# Nanobody substitutions against a Spirochaetaceae WGR domain-containing protein

The target, a WGR domain-containing protein from Spirochaetaceae: MMISLYARNKNGAARYVTITDRQGNLFGYKTLTVTTGSDFLATRERNFTYATEAEMQRALRGMIDRRLRKGYSVLYSFFAPGQYGELPERVAARQS

The starting nanobody, numbered sequentially along its chain: QVQLQESGGGLVQAGGSLRLSCAASGRTDSLVAMGWFRQAPGKEREFVATIFLLFGNTYYTDSVKGRFTISRDNAKNTVYLQMNSLKPDDTAVYYCAALRGGRIDPYDAASYDYWGQGTQVTVSS

All structures and outcomes here come from computation, not measurement.

## Y59F

Is the predicted effect of Y59F on affinity positive, negative, or null? Positive, so it becomes the current lead. The binder's Tyr59, in CDR2, rests against target Met2; phenylalanine keeps that contact and adds target Phe78. Removing the hydroxyl probably suits these nonpolar neighbours.

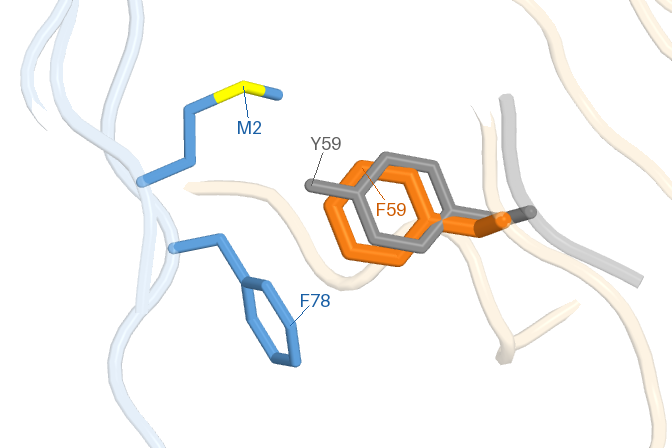
Y59F near target Met2 and Phe78, with the old side chain gray, the new one orange and target residues blue. Throughout, dashed lines are the polar contacts of just the one model drawn; some don't hold up in repeat predictions, and the text doesn't count them.

## R103Y

Would dropping R103Y mean missing a better binder? No, predicted binding declines sharply. In the current lead, CDR3's Arg103 only grazes target Ser77, Pro88 and Gln95, although in the starting design it forms a salt bridge with target Glu89. The tyrosine variant cannot be placed reliably, and such light contacts hardly explain why.

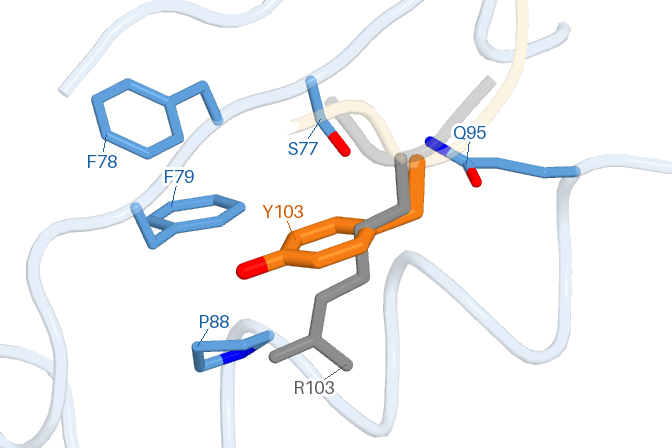
R103Y with target Ser77, Phe78, Phe79, Pro88 and Gln95.

## P106L

How would P106L change engagement with the target? It greatly weakens modelled engagement. CDR3's Pro106 lies against target Phe78, while leucine yields no trustworthy binding arrangement. Both are nonpolar, so proline's compact shape or its restraint on the backbone may be what matters.

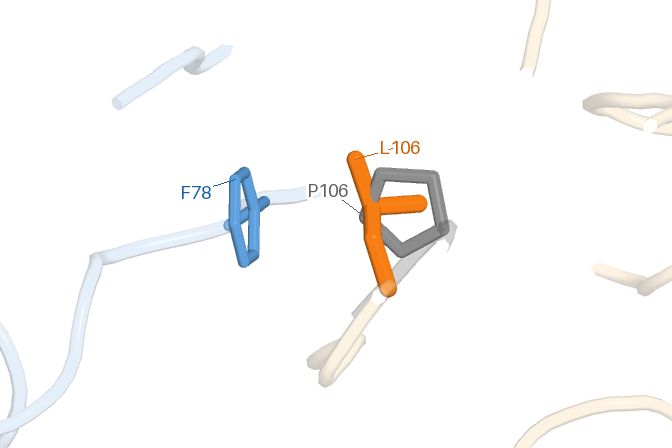
P106L with target Phe78.

## G102T

Does G102T raise predicted affinity, lower it, or leave it alone? It lowers it severely. CDR3's Gly102 makes backbone-to-backbone hydrogen bonds with target Leu75 and Ser77. With threonine, the complex becomes uncertain. A branched side chain plausibly obstructs the close approach that glycine allows.

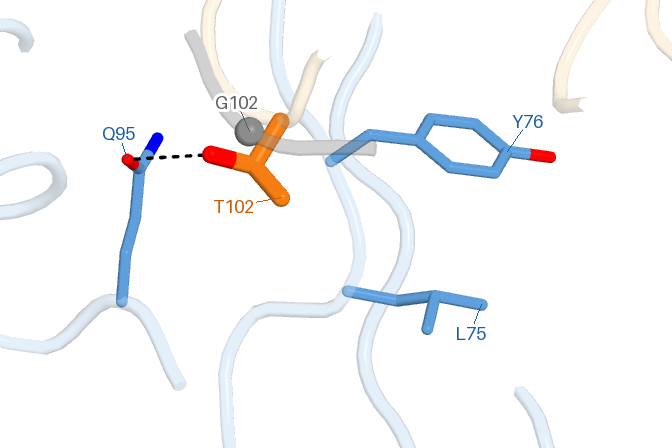
G102T with target Leu75, Tyr76 and Gln95.

## N57F

Would skipping N57F cost us a better binder? Yes, it is predicted to bind better and becomes the current lead. CDR2's Asn57 touches only target Met2, whereas phenylalanine also reaches target Thr18, Thr20 and Thr35. The ring likely covers more of the strand surface, where threonine methyl groups offer nonpolar contact.

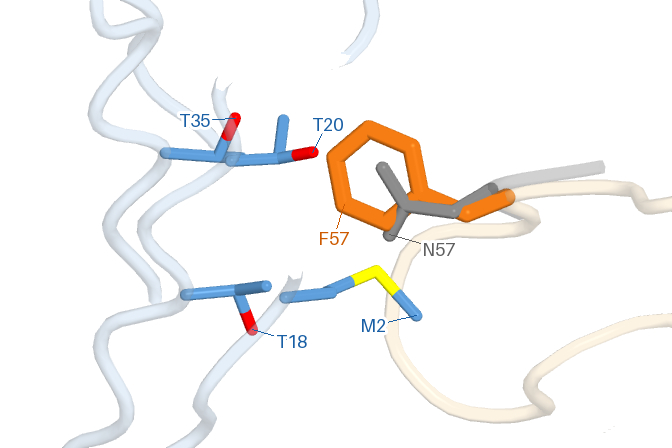
N57F with target Met2, Thr18, Thr20 and Thr35.

## F59Y

What does F59Y do to engagement? It weakens it in the prediction, so Phe59 stays. The binder's phenylalanine now contacts target Met2, Arg22 and Phe78, but tyrosine retains only Met2. This agrees with the first trial: the hydroxyl seems to hinder the ring's fit.

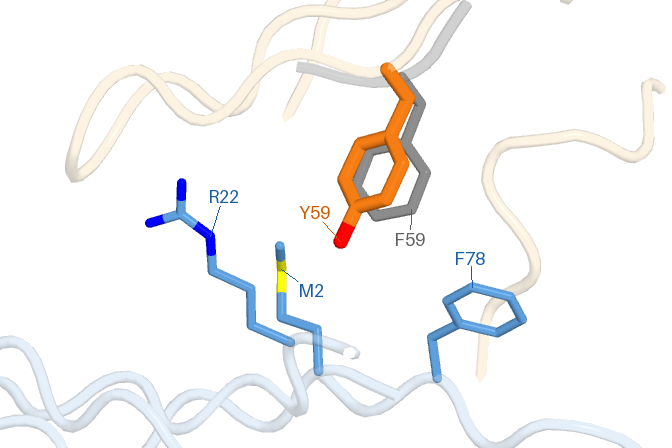
F59Y with target Met2, Arg22 and Phe78.

## R103Y alongside Phe57

Is the effect of R103Y positive, negative, or null in this background? Strongly negative for computed affinity. Here the binder's Arg103 leans on target Pro88 and forms a salt bridge with target Glu89. Tyrosine cannot supply that charge pairing, which may be partly why no dependable complex emerges.

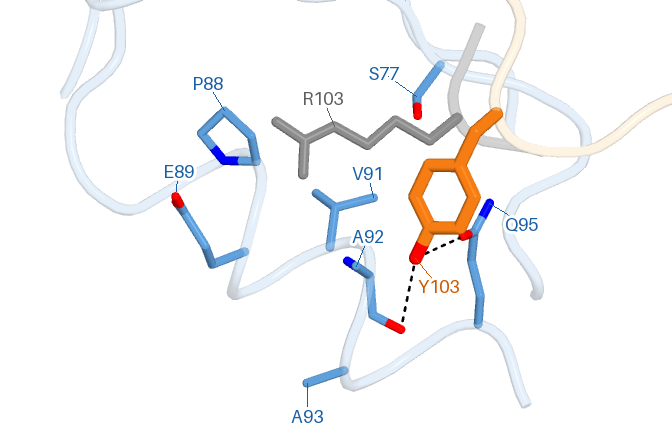
R103Y with target residues including Ser77, Pro88, Glu89 and Gln95.

## L53R

If we set L53R aside, do we miss a better binder? Yes, predicted binding improves, making this the current lead. CDR2's Leu53 has no consistent target contact, but arginine settles against target Phe40, a loop residue. Binder Leu54 and Phe55 also gain Phe40, and Phe55 trades target Thr43 for Leu41. A long, positively charged side chain can suit an aromatic face, though the neighbours' new contacts may share the credit.

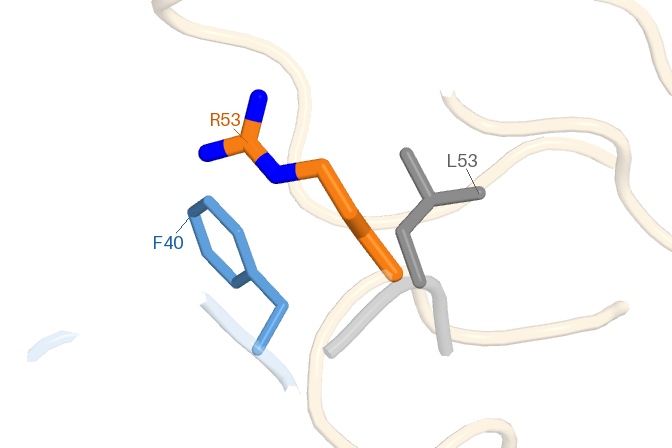
L53R with target Phe40.

## F55W

How would F55W alter engagement? It leaves predicted engagement about the same, and Phe55 stays. This CDR2 ring contacts target Tyr16 through Thr18, Thr35 through Gly37, and Phe40 through Ala42. Tryptophan keeps most of these and adds a hydrogen bond to Thr18, but loses Val17 and Leu41. Binder Tyr107 also loses its hydrogen bond to target Arg22. Gains and losses may cancel.

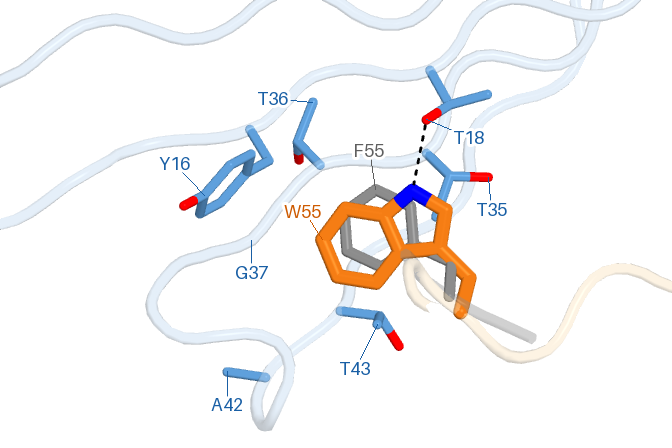
F55W with target residues including Tyr16, Thr18, Thr35 and Ala42.

## D105T

Does D105T help affinity, hurt it, or neither? It hurts, by prediction. CDR3's Asp105 sits against target Phe78, which threonine scarcely reaches. Binder Phe59 and Tyr107 both lose target Arg22, suggesting that aspartate helps position the surrounding residues.

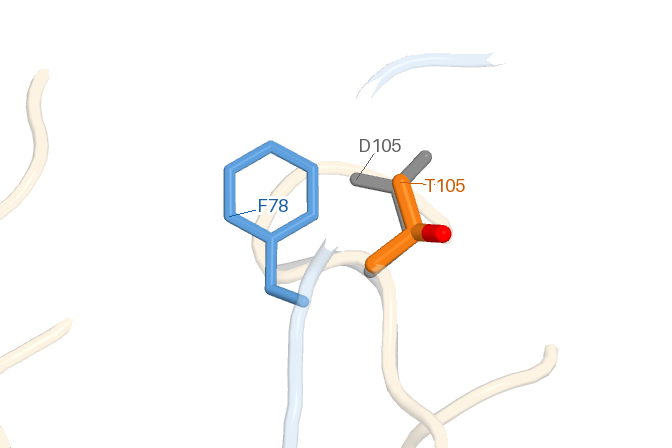
D105T with target Phe78.

## R103Y alongside Arg53

Would leaving out R103Y now mean missing a better binder? No, expected binding again falls steeply. This time the binder's tyrosine finds a place against target Phe79, with a backbone hydrogen bond to target Gln95. These apparently cannot replace arginine's salt bridge with target Glu89.

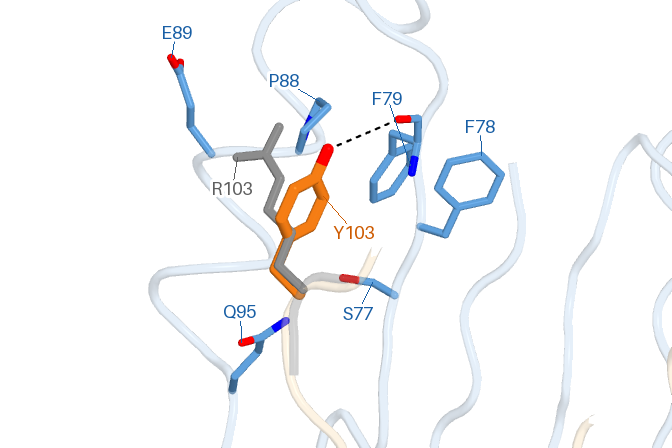
R103Y with target residues including Phe79, Glu89 and Gln95.

## G101P

How would G101P change the binder's hold on the target? It strengthens the modelled hold and becomes the current lead. CDR3's Gly101 merely brushes target Leu75 and Tyr76, while proline nestles against Leu75. Its ring adds nonpolar surface and may steady the loop beside the hydrogen-bonded binder Gly102.

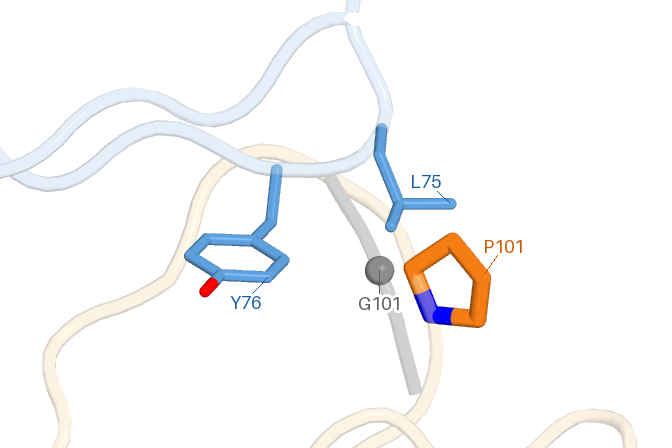
G101P with target Leu75 and Tyr76.

## R53K

Is the predicted effect of R53K on affinity positive, negative, or null? Roughly null, so Arg53 stays. The binder's lysine contacts target Phe40 as arginine does, suggesting that either long, positive side chain serves. Binder Tyr107 loses its hydrogen bond to target Arg22 at no evident cost.

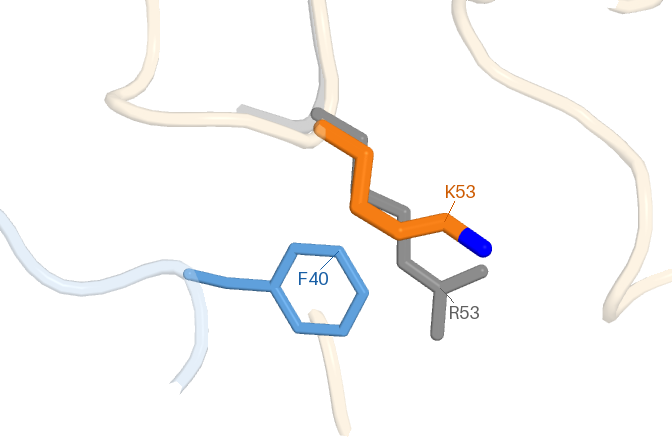
R53K with target Phe40.

## F59D

Would passing over F59D lose us a better binder? No, computed binding is far poorer. The binder's aspartate forms a salt bridge with target Arg22 but gives up phenylalanine's contacts with target Met2 and Phe78. Binder Arg53, Leu54 and Phe55 all lose target Phe40, while Phe55 gains target Thr43 and Phe57 gains target Gln23 and Thr35. The charge pair seems a poor trade for nonpolar packing and the original seating of CDR2.

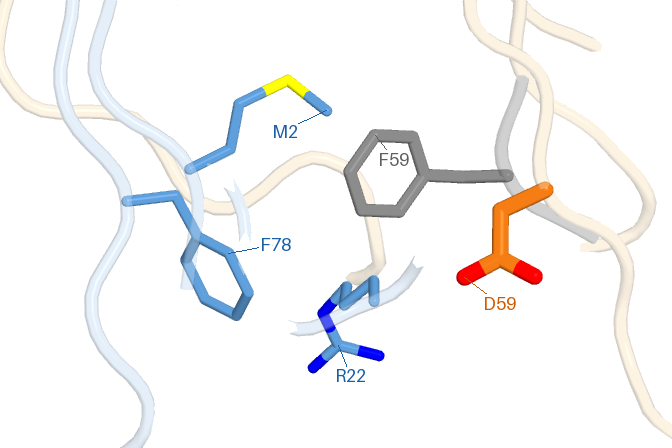
F59D with target Met2, Arg22 and Phe78.

## F57P

What happens to engagement with F57P? It is predicted to weaken drastically. The binder's Phe57 lies on target Met2 and Thr18 in the current lead, and the proline variant has no reliable placement. Proline lacks the aromatic ring's reach and may also distort CDR2.

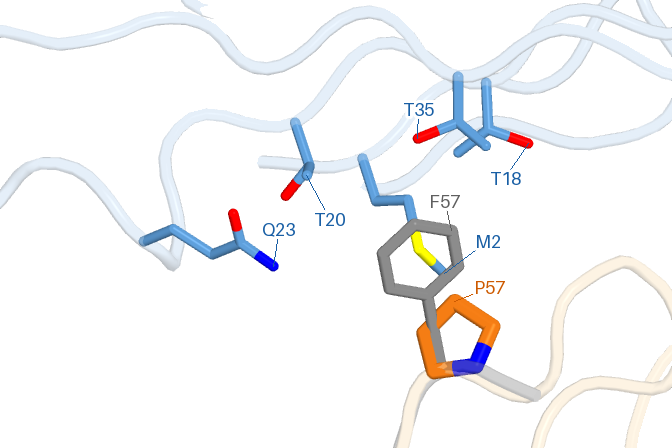
F57P laid onto the earlier design's pose, with target Met2, Thr18, Thr20, Gln23 and Thr35.

## F55S

Does F55S move affinity up, down, or nowhere? Far down, in the prediction. Of the binder phenylalanine's broad footprint, serine keeps only target Thr18 and Thr35, and the backbone hydrogen bond with target Phe40 disappears. Binder Arg53 and Leu54 lose Phe40, and Phe59 loses target Phe78, although Phe57 picks up target Gln23, Thr33 and Thr35. Since tryptophan is tolerated here, a large aromatic side chain probably anchors the loop.

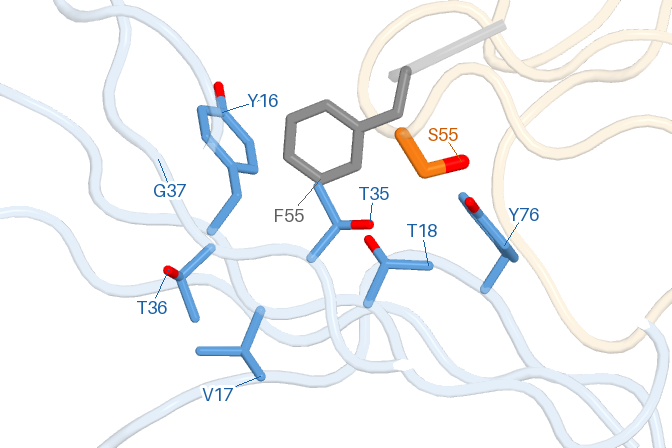
F55S with target residues including Tyr16, Thr18, Thr35 and Gly37.

## What this target wants from a binder

The best design carries L53R+N57F+Y59F+G101P and is predicted to bind far better than the start, with a confidently modelled interface.

Its sequence: QVQLQESGGGLVQAGGSLRLSCAASGRTDSLVAMGWFRQAPGKEREFVATIFRLFGFTFYTDSVKGRFTISRDNAKNTVYLQMNSLKPDDTAVYYCAALRPGRIDPYDAASYDYWGQGTQVTVSS

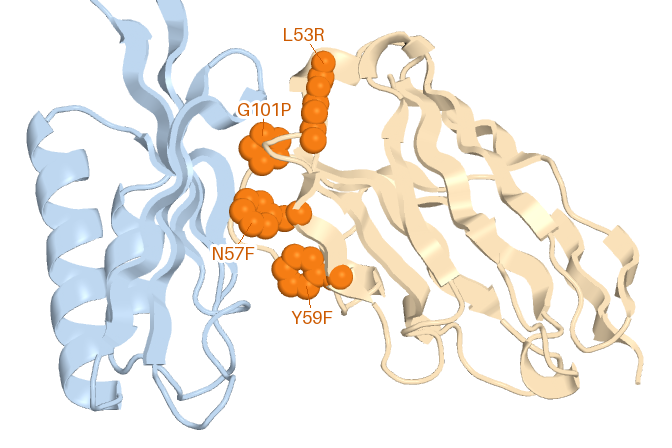
The final complex, with the target pale blue, the binder pale orange and side chains that differ from the start as orange spheres.

In the binder's CDR2, the predictions favor aromatic coverage: phenylalanine or tryptophan at 55, between target Tyr16, Thr35 and Phe40, and phenylalanine at 57 and 59, around target Met2. Arginine or lysine at 53 suits target Phe40.

In CDR3, they favor proline at 101 against target Leu75, glycine at 102 for backbone pairing, and arginine at 103 facing target Glu89. Binder Asp105 and Pro106 are best kept beside target Phe78. Binder Val32, Phe52, Leu54, Ile104 and Tyr107 also contact the target, but their preferences are untested.

The predictions argue against serine at binder position 55, proline at 57, tyrosine or aspartate at 59, threonine at 102 or 105, tyrosine at 103 and leucine at 106. On this surface, they favor broader nonpolar packing that preserves the backbone hydrogen bonds, and a new salt bridge does not appear to pay for a lost ring.